The target is a YlbF family regulator: MSALDKAFEMCIELGKIVAQTEEYKRFKESEYKLLHDEEARSLIENLQVLQMENQKKKLAGLEPTKEEEDKLKDMEKLALQNPLVKVSHYSNTKFHELMKTISSKIKEGITSCEK

The starting binder is a nanobody: EVQLVESGGGLVQAGDSLRLSCTASGRIPSGRAVAWFRQAPGKEREFVSVIAWGTRPTDYADSVRGRFSISADSAKNTVYLQMNSLKPEDTAVYYCAVLSVAAYFGRPSEDYVDHWGQGTQVTVSS

Structure prediction before any mutation:
Amino acid sequence: MSALDKAFEMCIELGKIVAQTEEYKRFKESEYKLLHDEEARSLIENLQVLQMENQKKKLAGLEPTKEEEDKLKDMEKLALQNPLVKVSHYSNTKFHELMKTISSKIKEGITSCEK
Amino acid sequence: EVQLVESGGGLVQAGDSLRLSCTASGRIPSGRAVAWFRQAPGKEREFVSVIAWGTRPTDYADSVRGRFSISADSAKNTVYLQMNSLKPEDTAVYYCAVLSVAAYFGRPSEDYVDHWGQGTQVTVSS
């Protein structure tokens, strides 16, 4: 078995361990609850529409008006007042931080082979 | 759990068109988005296009805007990427992805991918 094959096997085993962390479980549970609540899901869908419309204007060399920027900020604020959206956002952030820490540990292992 | 299967890749000439399909094995919740990413040889995987599953707004990377079009057929659980005016620099493995809802705060990146497909090769010769 090549070193590359072994590395891939170890990554899969690492992934299985990550799936048992509280960070992963809370992320998945919070996302499930959000998507199965009509009010929370509707807030997310509305936010997606506004964000994509503002992004299209910037790429076309236009700037959103102050009114359009304010509408997006208001929708973001409203969405985060919903408890399910807030928990899902926080849990996703914590899981993302965990994944970045794992990547950092892999880099640490690579550099440990240098003298 | 959702499984994604891409199809429609192949070898084409510059200027040709190609249509990719991505079929999901299970229901995609309306609060999710589906995206295409691509990875060219020797490069990092990059965003290509996204569609919000329930509401249908779309977005594109600058390099493909005006040439590529993303669409969805909810009855078939399928997302399509129509690729027109193909260039050699479009050569890549194309991946379909379902995004987590956290992606709604920014341009989709692979950091927010919940599920990946296995990829389909697109090769554009000059």
């Amino acid at each position: 078995m090549s070193a590359l094959d072994k590395a891939f096997e170890m990554c899969i085993e690492l992934g299985k361990i990550v799936a048992q962390t509280e960070e992963y479980k809370r992320f998945k549970e919070s996302e499930y609850k959000l998507l199965h609540d009509e009010e929370a899901r509707s807030l997310i869908e509305n936010l997606q529409v506004l964000q994509m419309e503002n992004q299209k204007k910037k790429l076309a060399g236009l700037e959103p008006t102050k009114e359009e920027e304010d509408k997006l900020k208001d929708m973001e604020k409203l969405a985060l007042q919903n408890p399910l959206v807030k928990v899902s956002h926080y849990s996703n952030t914590k899981f993302h931080e965990l994944m970045k820490t794992i990547s950092s540990k892999i880099k640490e292992g690579i550099t440990s082979c240098e003298k | 759990e959702v499984q994604l299967v891409e199809s429609g890749g192949g070898l084409v000439q510059a200027g040709d068109s190609l249509r990719l399909s991505c079929t999901a094995s299970g229901r995609i919740p309306s609060g999710r988005a589906v995206a295409w990413f691509r990875q060219a040889p020797g490069k990092e995987r990059e965003f290509v296009s996204v569609i919000a599953w329930g509401t249908r707004p779309t977005d594109y990377a600058d390099s493909v805007r005006g040439r590529f079009s993303i669409s969805a057929d909810s009855a078939k659980n399928t997302v399509y990427l129509q690729m027109n005016s193909l260039k050699p620099e479009d050569t890549a493995v194309y991946y379909c992805a379902v995004l987590s809802v956290a992606a709604y705060f920014g341009r989709p990146s692979e950091d927010y991918v919940d599920h990946w497909g296995q990829g389909t090769q697109v090769t554009v010769s000059s």

Numbering runs sequentially along each chain, not by an antibody scheme. The site is helical. The binder's CDR3 covers a largely hydrophobic patch around target I44, L47 and L80, CDR1 meets target E31, R41 and E45, and CDR2 lies over target V49 and M52. All structures and binding effects here are computed, not measured.

The first candidate substitutes F to N at position 105 in CDR3, where the ring rests against target L47, L80 and H89. With this substitution, binding would probably be compromised relative to the starting design, our baseline. The binder no longer has a reliable placement, plausibly because a small polar amide cannot replace a ring among leucines.

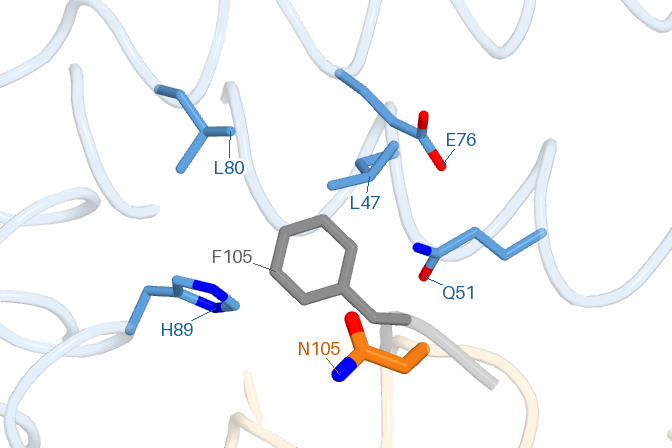
F to N at position 105 near target L47, L80 and H89, with the old side chain gray, the new one orange and target residues blue. Dashes in these pictures mark polar contacts in a single prediction; the discussion ignores those that don't recur across predictions.

Next come A to S at position 33 in CDR1 and Y to N at position 104 in CDR3. The alanine has no stable contact, while the tyrosine lies against target I44 and Q48 and makes a backbone hydrogen bond to Q51. The predicted call is a gain, and both enter the baseline. Binder S33 hydrogen-bonds to target Q48, and binder N104 keeps the tyrosine's packing partners. Either substitution could be responsible.

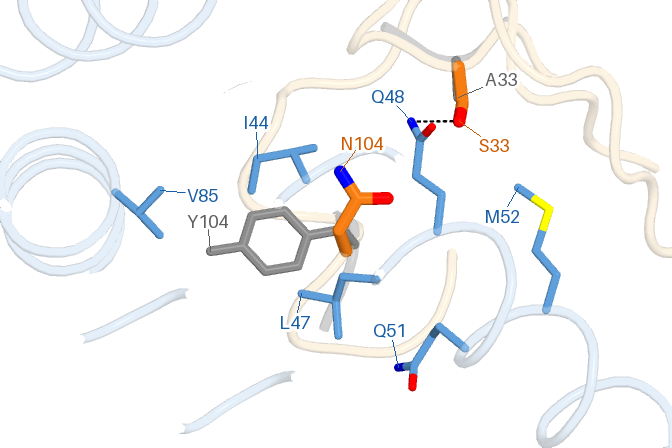
Y to N at position 104 and A to S at position 33, with target I44, L47, Q48 and Q51.

R to K at position 107 replaces a CDR3 arginine that leans on target Q55. The thing to know is that the modelled interaction stays about the same, so the baseline stands. The lysine finds no lasting partner, suggesting that the arginine's contact contributes little.

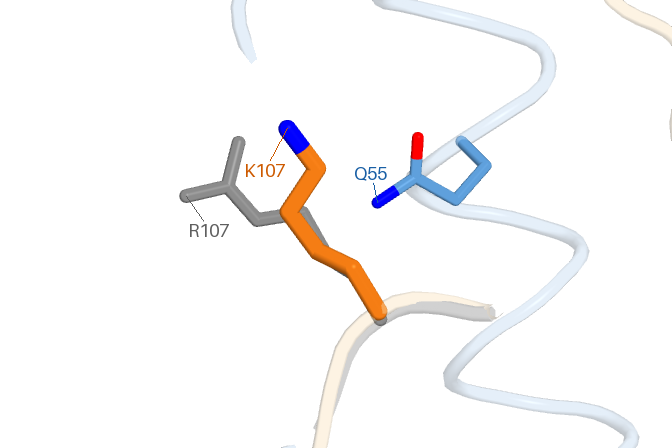
R to K at position 107, beside target Q55.

G to S at position 31 adds a side chain where the CDR1 backbone hydrogen-bonds to target Q48. By the prediction, this likely diminishes binding, and glycine stays. The serine bonds to target E45 instead, while binder S30 loses target R41 and binder R32 loses target L35. The loop seems to shift at a net cost.

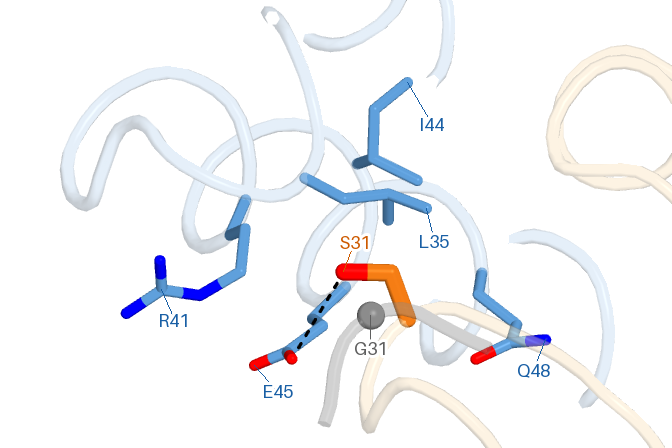
G to S at position 31, with target L35, R41, E45 and Q48.

T to L at position 55 in CDR2 comes with F to W at position 105. The threonine touches target E45, and the phenylalanine now sits among target I44, L47, L80, V85 and H89. The computed effect, judged against the baseline, is a large reduction in binding, and neither is kept. No dependable pose emerges. The indole may be too big for the pocket, though the leucine could share the blame.

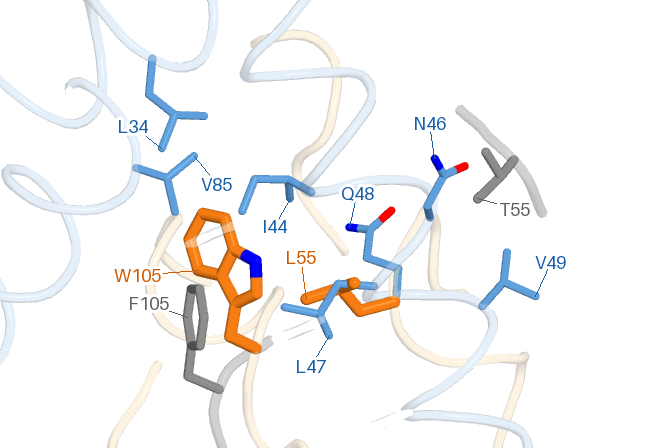
F to W at position 105 and T to L at position 55, laid onto the earlier pose, with target I44, L47, V49 and V85.

T to S at position 58 removes a methyl group from a CDR2 residue that only grazes target M52 and K56. The predicted verdict is neutral, leaving the baseline as it is. Serine grazes the same pair, so the methyl apparently does little.

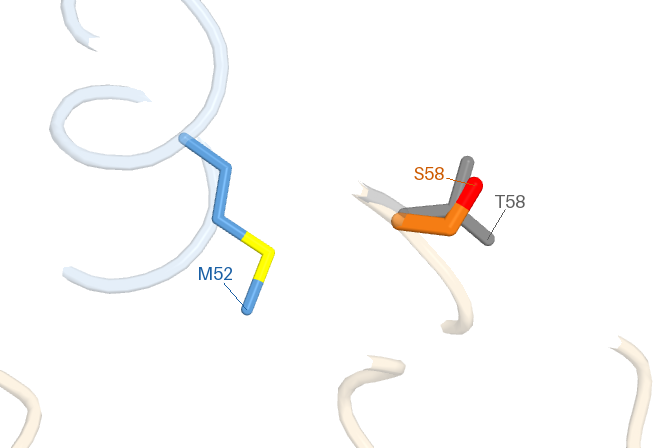
T to S at position 58, beside target M52.

Another candidate pairs T to W at position 58, at that same marginal contact, with R to K at position 107, beside target Q55. With these substitutions, binding is expected to be greatly improved, and both are carried forward. The indole lies against target Q51 and M52, and the lysine again has no steady partner. Binder R56 gains target M52 and binder Y60 gains target Q55, although binder S30, V50 and T55 give up contacts. Since the lysine alone is neutral, the tryptophan probably drives the gain by covering surface that threonine scarcely reaches.

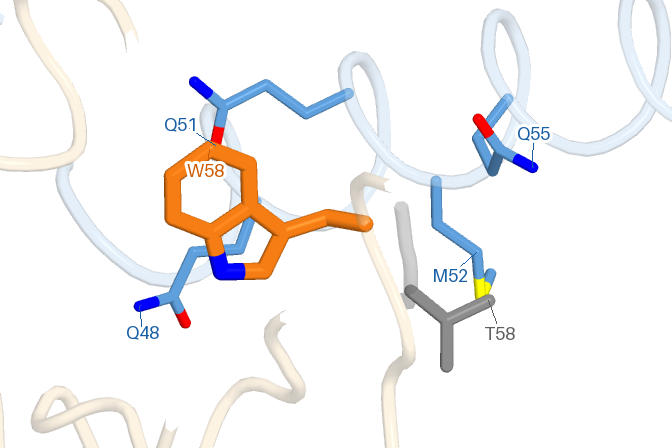
T to W at position 58, with the old binder laid onto the new pose, near target Q51, M52 and Q55.

In CDR3, V to L at position 101 accompanies D to F at position 111. The valine nestles among target E31, L34, L35 and I44, with a backbone hydrogen bond to E31, and the aspartate just brushes target H96. The computed call is a large loss, so the baseline holds. The binder cannot be placed with confidence. Leucine may overfill the valine's niche, but its effect cannot be separated from the phenylalanine's.

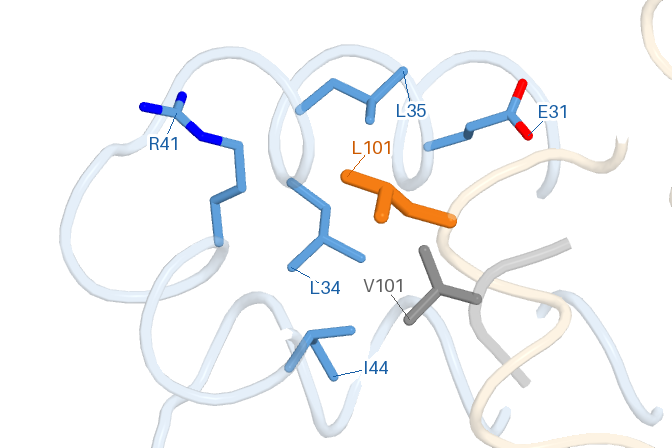
V to L at position 101, among target E31, L34, L35 and I44.

R to L at position 56 in CDR2 is combined with D to L at position 111. The arginine runs along target E45, V49 and M52 and hydrogen-bonds to Q48, while the aspartate skims target H96. What matters is that the pair greatly weakens the predicted interaction, and it is dropped. Binder L56 hardly reaches target V49 and M52. Binder L111 does settle on target H96, but binder D114 loses target F27. These contacts do not establish which substitution is costly.

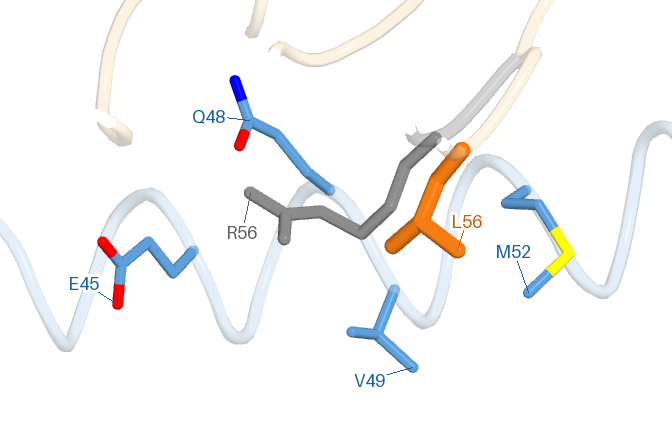
R to L at position 56, with target E45, Q48, V49 and M52.

F to V at position 105 comes with D to T at position 114, also in CDR3. In this baseline the ring contacts target I44, L47, E76, A79, L80, V85 and H89, and the aspartate touches target F27 and forms a salt bridge with K28. From the modelling, the pair likely diminishes binding sharply, and neither is retained. Valine reaches only target L80 and H89, and threonine keeps target F27 but has no charge for the bridge. An underfilled pocket and a lost ion pair could both contribute.

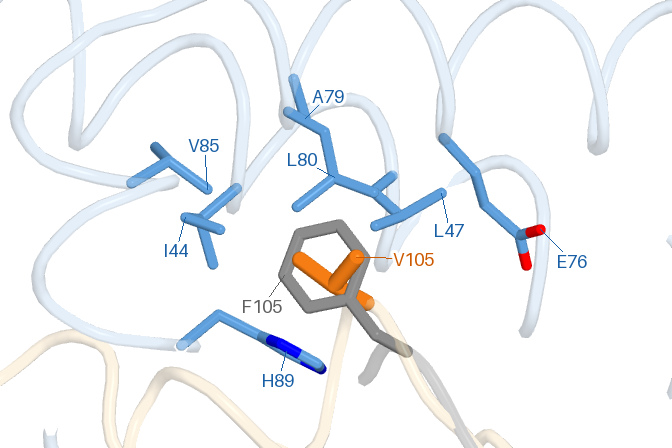
F to V at position 105, among target I44, L47, L80, V85 and H89.

W to T at position 58 and N to Y at position 104 restore two starting residues. The tryptophan covers target Q51 and M52, and the asparagine now touches target L47 and Q48, with hydrogen bonds to Q48 and Q51. Against the baseline, the predicted effect is a large reduction, so both are set aside. Threonine again only skims the surface, binder Y60 loses target Q55, and tyrosine bonds to target Q48 but not Q51. This fits the earlier case for tryptophan, though the tyrosine's share is unknown.

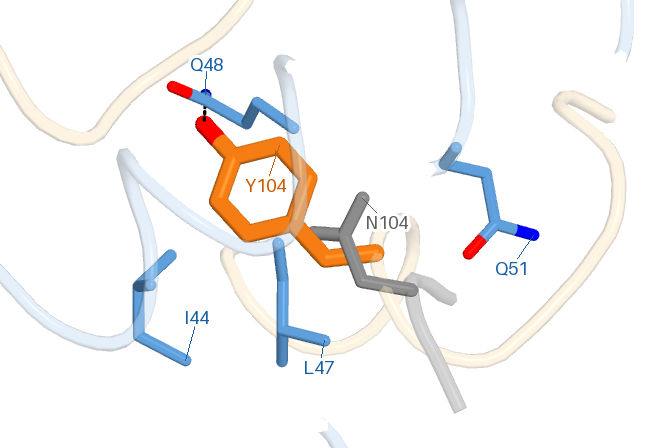
N to Y at position 104, with target I44, L47, Q48 and Q51.

R to G at position 56 removes the side chain that spans target E45, V49 and M52 and bonds to Q48. The modelled verdict is a gain, and glycine joins the baseline. It makes only glancing contact with target M52, but neighbouring binder T55 now settles onto target Q48, V49 and M52. Glycine may give the loop the room or backbone freedom to do this, which leucine would not. Losing the arginine is therefore unlikely by itself to explain the earlier double-leucine result.

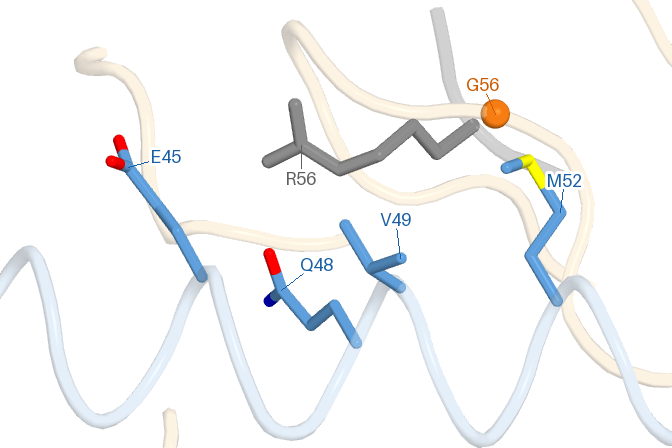
R to G at position 56, near target E45, Q48, V49 and M52.

S to I at position 100 in CDR3 is paired with F to D at position 105. The serine touches target F27 and hydrogen-bonds to N92, and the ring occupies its hydrophobic pocket. If both were made, predicted binding would be severely compromised, so the baseline is unchanged. There is no trustworthy pose to inspect. Burying a carboxylate is probably expensive, and isoleucine also lacks the serine's hydroxyl.

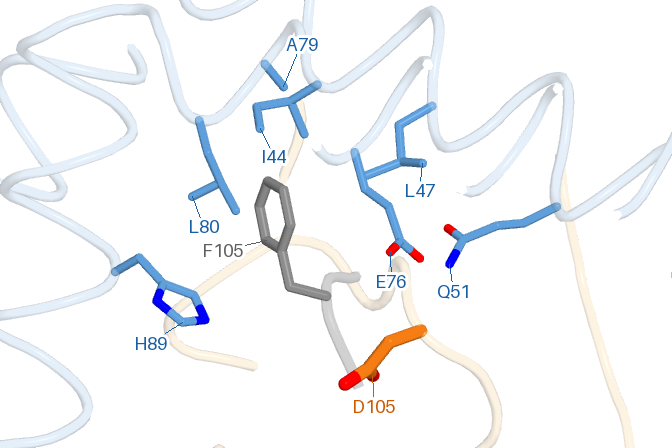
F to D at position 105, laid onto the earlier pose, with target I44, L47, E76, L80 and H89.

R to Y at position 32 replaces a CDR1 arginine that forms a salt bridge with target E31 and rests on L35. The predicted call is a loss, and arginine stays. Tyrosine keeps target L35 but not the bridge. Binder V101 also loses packing against target E31 and L35, and binder D111 loses a salt bridge with target K100. The positive charge seems to help seat this side of the interface.

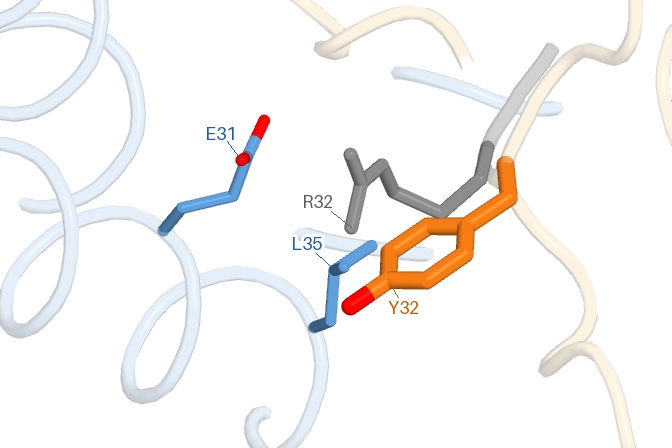
R to Y at position 32, beside target E31 and L35.

R to I at position 32 comes with T to E at position 55. The arginine engages target E31 and L35, and the threonine lies on target Q48, V49 and M52. The point here is that the pair greatly weakens the computed interaction, and neither is adopted. No convincing placement is found. Plausibly the missing salt bridge is compounded by putting an acid against a largely nonpolar surface near target E45, but neither effect is isolated.

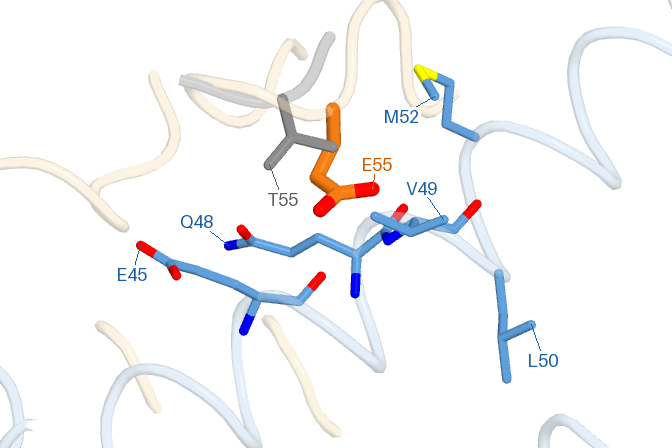
T to E at position 55, laid onto the earlier pose, with target E45, Q48, V49 and M52.

The best design overall is: EVQLVESGGGLVQAGDSLRLSCTASGRIPSGRSVAWFRQAPGKEREFVSVIAWGTGPWDYADSVRGRFSISADSAKNTVYLQMNSLKPEDTAVYYCAVLSVAANFGKPSEDYVDHWGQGTQVTVSS

It carries A to S at position 33, R to G at position 56, T to W at position 58, Y to N at position 104 and R to K at position 107. Its interface is confidently modelled, and it is predicted to bind far better than the start.

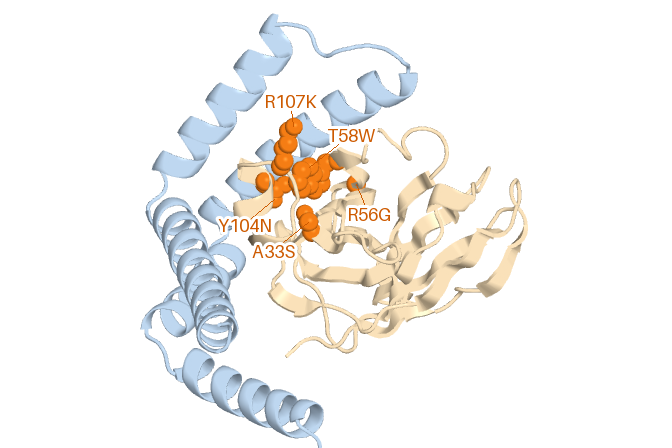
The whole final complex, with the target pale blue, the binder pale orange and side chains that differ from the start as orange spheres.

For this target, the predictions favor two aromatic anchors on the binder: phenylalanine at 105, in the pocket around target L47, L80 and H89, and tryptophan at 58, over target Q51 and M52. They also favor arginine at binder position 32 to pair with target E31, and glycine at binder positions 31 and 56, apparently to let the loops sit well. Evidence from paired substitutions, which is less certain, supports keeping the binder's compact T55 and V101, hydrogen-bonding S100 and N104, and acidic D111 and D114 opposite target K100 and K28. Binder position 107 accepts arginine or lysine. The things to avoid are removing the positive charge at 32, adding a side chain at 31 and making 105 polar, and probably also making 105 charged, smaller or bulkier.